Designing a minibinder against an Actinocorallia WXG100 protein

The target is a WXG100 family type VII secretion protein from Actinocorallia, or possibly one domain of it.

Target sequence: MAPTSGADRAKMAQAASQIEDAANDIRGMQTGLNGRKGAMMEGWVGNASLAFNKVFTEFDQAFRTTLEQLDKIHEKLVDNRIRYEANEDQTQADIQRLNALLNN

The site is a long, largely hydrophobic helical surface, together with the target's loop residue Trp44. The binder has 67 residues, forming two helices joined by a loop.

Starting binder: SKKEKKVAKLFKKHTKKREKLVKVGESLQKLIDNDDDDEDILKTAFKVIKILLEIIKLFKKLEKVMA

Predicted complex (target, then binder):
């Protein structure tokens, strides 16, 4: 298992934030596609309509499951960072920042 | 019809991408459940994001063909 440095953890926290932002952007795109589904199907009937509904439903289900997984990554990486910082690094800046929040 | 053939081809591409998304998602879930290496989790998460964006692109193309 490779060791993790403080600089690497900061980059991993940034990457986790980028994943969260991308997941939110993709949710917006999915909502937009759901809103356009009716227009896309306008004039389509029979087997083609059934096939499209099946594809769209499978896509929606897979997206929902996968986006939930991405949400858990941010929580997991943030929780690990807090434990790591509490055990290895007690900087005066972090202490002063916490005291400022508690006093205001 | 020619239009229906284009739609059917795009449906096959969607199905293949969905299957890949499920497989990569299962790998991601195992990494999360096992509390695996953070770098491997992030790499797999970005791969998932890439596949999600590819599927969205296919739906935009499908929208154009169906119009």
């Amino acid at each position: 298992m490779a060791p993790t440095s403080g600089a690497d953890r900061a980059k991993m926290a940034q990457a986790a934030s980028q994943i969260e932002d991308a997941a939110n952007d993709i949710r917006g795109m999915q909502t937009g596609l759901n809103g356009r589904k009716g227009a896309m199907m306008e004039g389509w009937v029979g087997n083609a309509s059934l096939a499209f509904n099946k594809v769209f439903t499978e896509f929606d289900q897979a997206f929902r499951t996968t986006l939930e997984q991405l949400d858990k990554i941010h929580e997991k990486l943030v929780d690990n960072r807090i434990r790591y910082e509490a055990n290895e690094d007690q900087t005066q800046a972090d202490i002063q920042r916490l005291n400022a929040l508690l006093n205001n | 019809s020619k239009k229906e053939k284009k739609v059917a081809k795009l449906f096959k591409k969607h199905t293949k991408k969905r299957e890949k998304l499920v497989k990569v998602g299962e790998s991601l879930q195992k990494l999360i459940d096992n509390d695996d290496d953070d770098e491997d989790i992030l790499k797999t998460a970005f791969k998932v994001i890439k596949i999600l964006l590819e599927i969205i692109k296919l739906f935009k193309k499908l929208e154009k063909v169906m119009a």

All structures and binding outcomes here are model outputs, not measurements. Each design makes one mutation in the reference, the best binder so far, and is compared with it.

1. Variant E63L shows a predicted loss in affinity. Glu63, on the binder's second helix, lies against the target's Arg36 and Met40 and forms a salt bridge with the arginine. Leucine touches target Lys37, Met40 and Phe52 but cannot pair with a charge, which probably accounts for the loss. Some first-helix contacts also disappear.

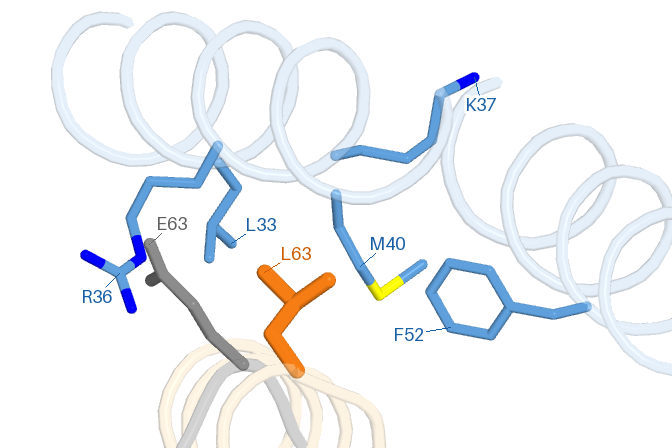
E63L near target Arg36, Lys37, Met40 and Phe52, with the old side chain gray, the new one orange and target residues blue. Here and below, any dashes link polar atoms that lie close in one sampled model; the description keeps to bonds found in a majority of the models.

2. M66W is a predicted loss for binding. Near the end of the second helix, Met66 fits against target Met40, Trp44 and Phe52, with a backbone hydrogen bond to Trp44. Tryptophan reaches only Gly43 and Trp44 and loses that bond, suggesting that its rigid ring cannot follow methionine's path.

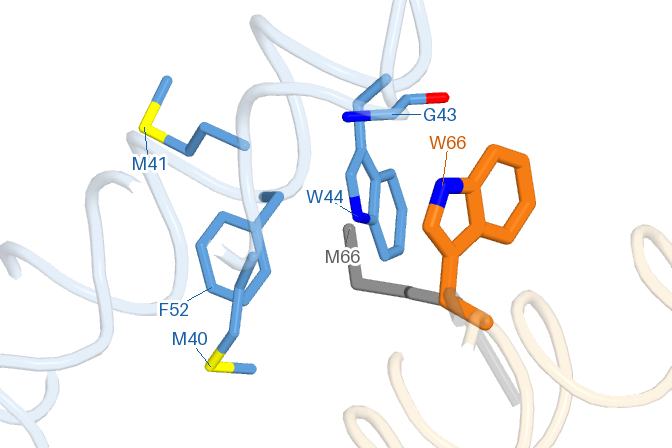
M66W with target Met40, Gly43, Trp44 and Phe52.

3. For K3M, the computed verdict is detrimental. Lysine and methionine, at the start of the first helix, both rest on target Trp44, so the local contacts do not explain the result. Elsewhere, binder Met66 loses touch with target Met40.

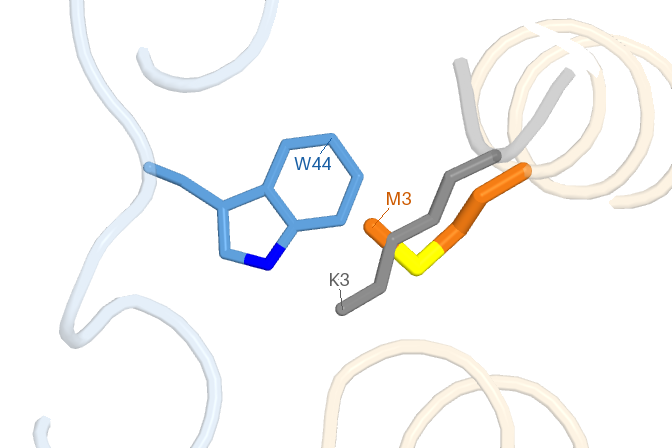
K3M beside target Trp44.

4. L52K is predicted to weaken binding greatly. Leu52, midway along the second helix, sits against target Ile26 and Phe63. With lysine, the model finds no reliable way to place the binder. Burying a charge among these nonpolar side chains is the likely problem.

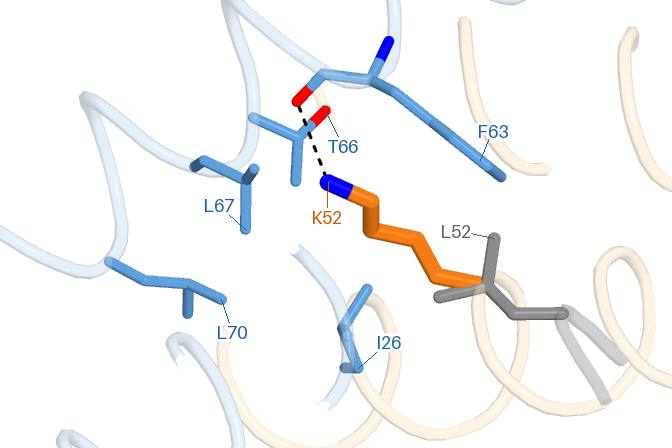
L52K with target Ile26, Phe63, Thr66, Leu67 and Leu70.

5. Predicted binding with L42I improves. Early in the second helix, both isomers contact target Met12, Ala15 and Leu77. Isoleucine, branched nearer the backbone, may fit this patch more closely, though the unchanged partners leave the reason open. This design becomes the reference.

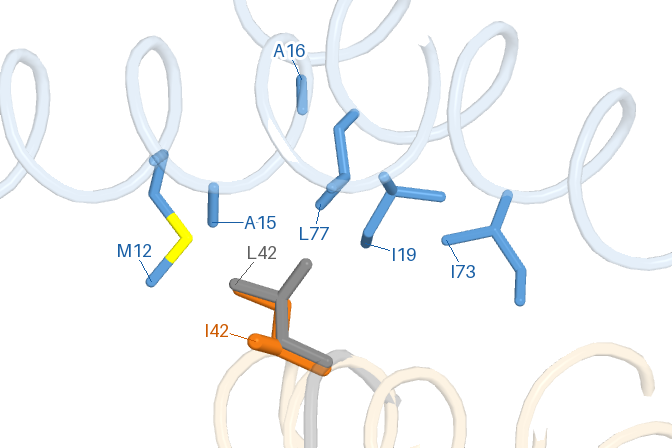
L42I with target Met12, Ala15, Ile19 and Leu77.

6. Variant L52M shows a large predicted gain in affinity. In the reference, binder Leu52 touches target Ile26, Phe63 and Thr66. Methionine keeps these and reaches Leu67, while binder Val48 gains contact with target Leu70. A long, flexible side chain seems to fill this space well, provided it is uncharged, unlike lysine. The gain comes despite two lost first-helix contacts, including the hydrogen bond from binder Gln29 to target Gln69. The reference now carries L42I and L52M.

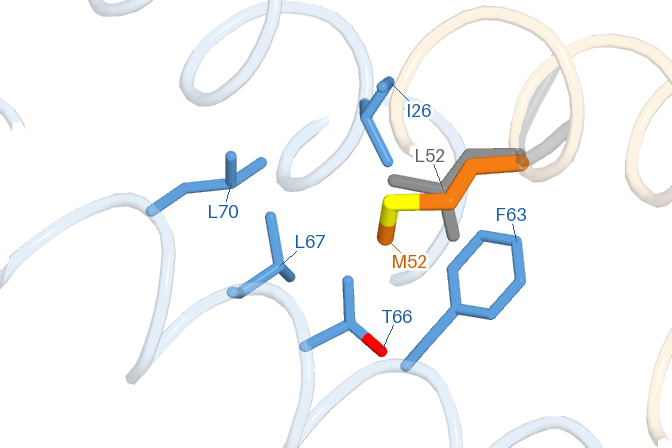
L52M with target Ile26, Phe63, Thr66, Leu67 and Leu70.

7. L28R is a predicted loss for binding. Leu28, on the first helix, leans on target Ile73. Arginine keeps that contact and hydrogen-bonds to target Gln69, but the backbone bond from binder Gly25 to Gln69 disappears. The design may simply trade one bond for another while bringing a charge beside a nonpolar residue.

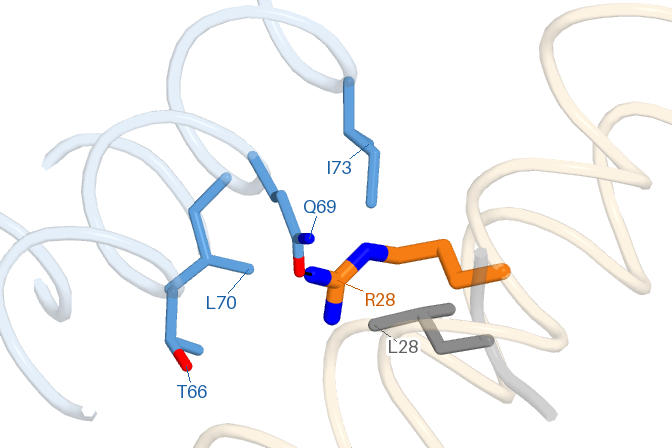
L28R with target Gln69 and Ile73.

8. For L31M, the computed verdict is inconsequential. Neither residue, late in the first helix, makes a lasting contact with the target, which fits the neutral result. The reference stays.

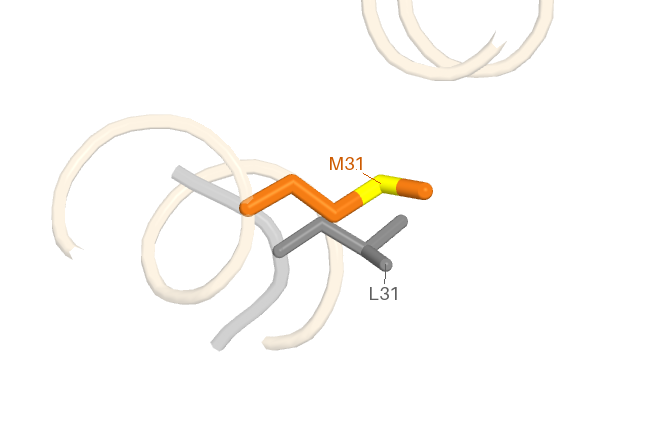
L31M, with no target residue close enough to be drawn.

9. F11M is predicted to leave binding about the same. On the first helix, methionine covers target Ala51, Phe52 and Val55 just as phenylalanine does, so an aromatic ring appears unnecessary. A new salt bridge from binder Asp38 to target Lys76 brings no clear net benefit, and Phe11 is kept.

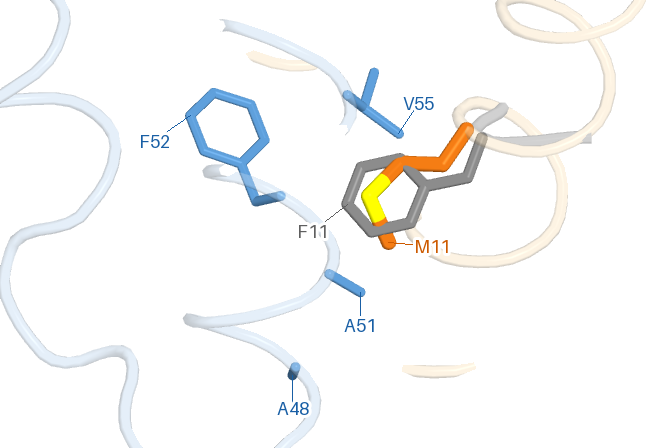
F11M with target Ala51, Phe52 and Val55.

10. Predicted binding with E63I worsens sharply. Isoleucine still touches target Arg36 and Met40, but the salt bridge is gone, as are the hydrogen bonds from binder His14 and Met66 to the target. Two different hydrophobic replacements have now fared worse, which points to the value of glutamate's charge.

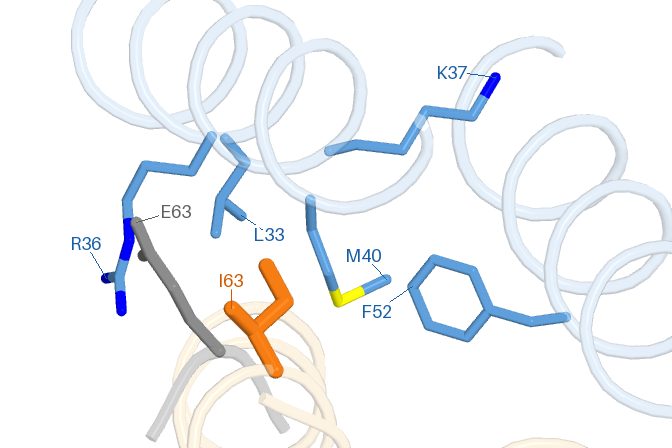
E63I with target Arg36 and Met40.

11. Variant I32L shows essentially no change in predicted affinity. Near the end of the first helix, either isomer meets target Ile73, so this contact seems indifferent to where the side chain branches. Ile32 remains.

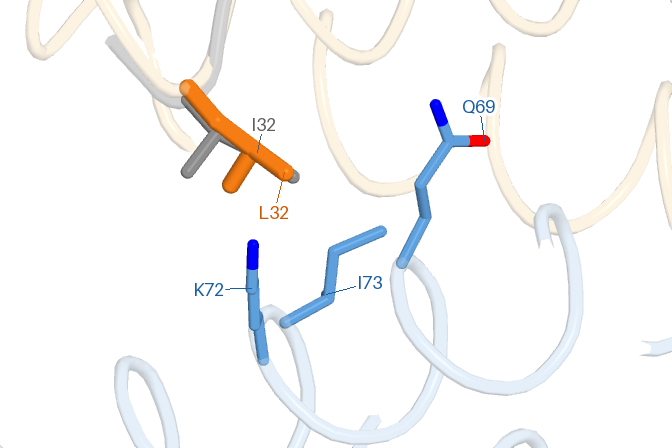
I32L with target Gln69, Lys72 and Ile73.

12. D36A is predicted to be binding-neutral. Asp36, in the binder's loop, has no persistent partner on the target, and alanine only grazes target Lys76. This charge apparently contributes little, and the reference is unchanged.

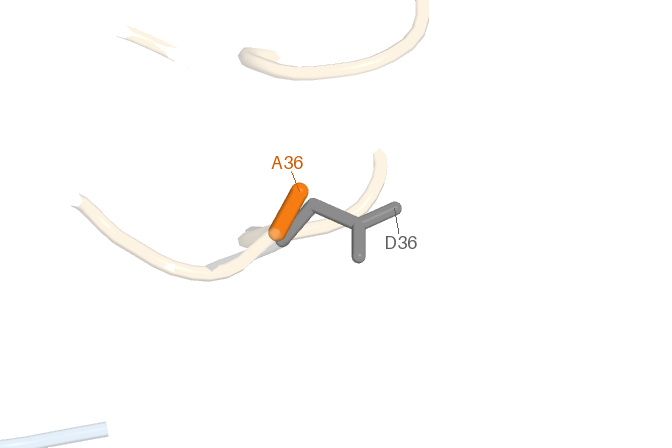
D36A, with no target residue near enough to appear.

13. For R18I, the computed verdict is strongly detrimental. Arg18, on the first helix, lies along target Glu58 and forms a salt bridge with it. Isoleucine instead contacts target Phe59, Ala62 and Phe63. The whole binder shifts, and its His14 loses its hold on target Val55. The charge pair probably helps keep the helix in register, and new hydrophobic contacts do not compensate.

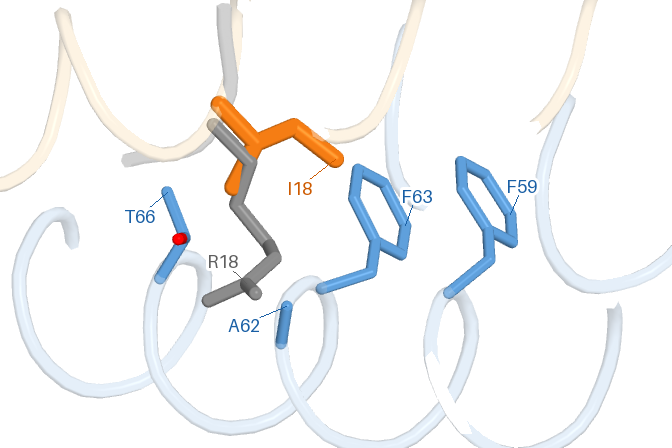
R18I with target Phe59, Ala62 and Phe63, the old binder laid onto the new pose.

14. F59H is predicted to weaken binding greatly. The binder's Phe59, on the second helix, nestles among the target's Leu33, Val55, Phe56 and Phe59. Histidine loses the Val55 contact, and binder His14 loses its hydrogen bond to that residue's backbone. A smaller, polar ring is likely a poor match for so oily a pocket.

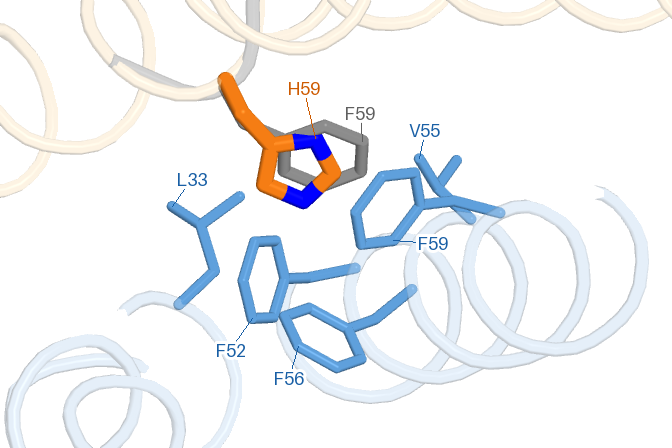
F59H with target Leu33, Val55, Phe56 and Phe59.

15. Predicted binding with I56V holds. Ile56, on the second helix, touches target Ile26, Met29 and Phe63. Valine, one carbon smaller, lets go of Ile26 at little apparent cost, perhaps because neighboring binder residues also cover it. Ile56 is retained.

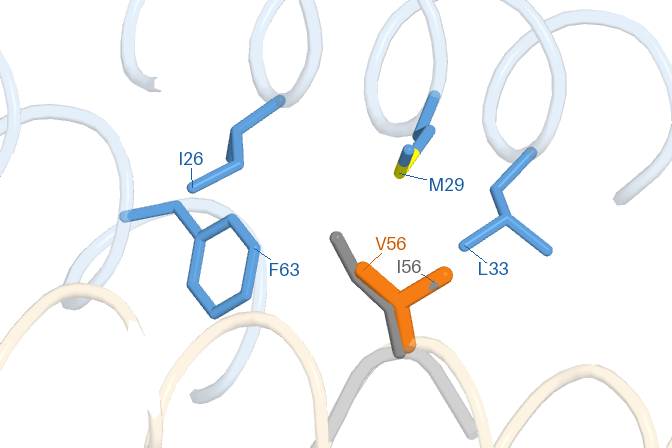
I56V with target Ile26, Met29 and Phe63.

16. Variant A45S shows no appreciable change in predicted affinity. Alanine and serine, on the second helix, both sit against target Ile19, so there seems to be room for a small hydroxyl group. The mutation is not carried forward.

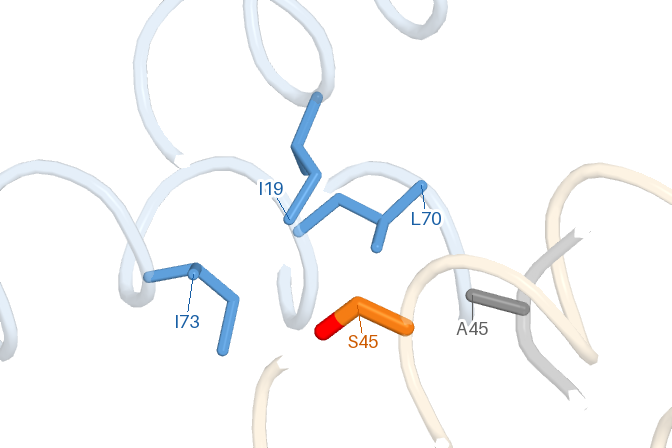
A45S with target Ile19, Leu70 and Ile73.

The best design overall is design 6, which combines L42I and L52M. It is predicted to bind far better than the starting binder, with a confidently modelled interface.

Final binder: SKKEKKVAKLFKKHTKKREKLVKVGESLQKLIDNDDDDEDIIKTAFKVIKIMLEIIKLFKKLEKVMA

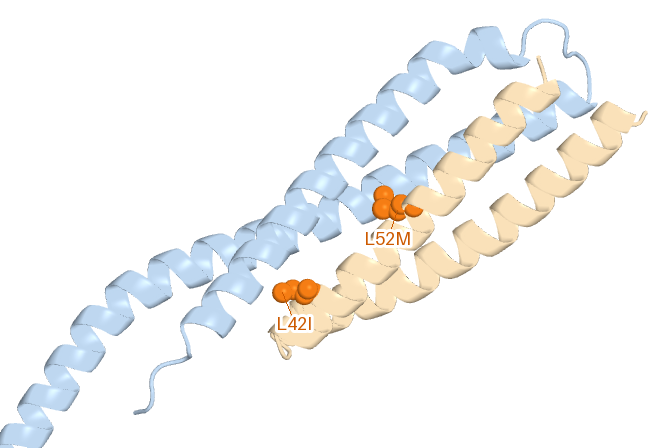
The final complex, with the target pale blue, the binder pale orange and the side chains changed by L42I and L52M as orange spheres.

The predictions favor a continuous hydrophobic face along the binder's second helix. They prefer isoleucine at position 42, against target Met12, Ala15 and Leu77, and methionine at 52, reaching target Ile26, Phe63 and Leu67. Phenylalanine suits position 59, in the target's aromatic pocket, and methionine suits 66, beside target Trp44. They also favor keeping two salt bridges, binder Arg18 to target Glu58 and binder Glu63 to target Arg36, along with the binder's Lys3 and Leu28.

Binder positions 11, 31, 32, 36, 45 and 56 tolerate the modest substitutions tried. The changes to avoid, by these predictions, are a charge at 52 or 28, a polar ring at 59, a bulky ring at 66, and a hydrophobic side chain in place of Arg18 or Glu63.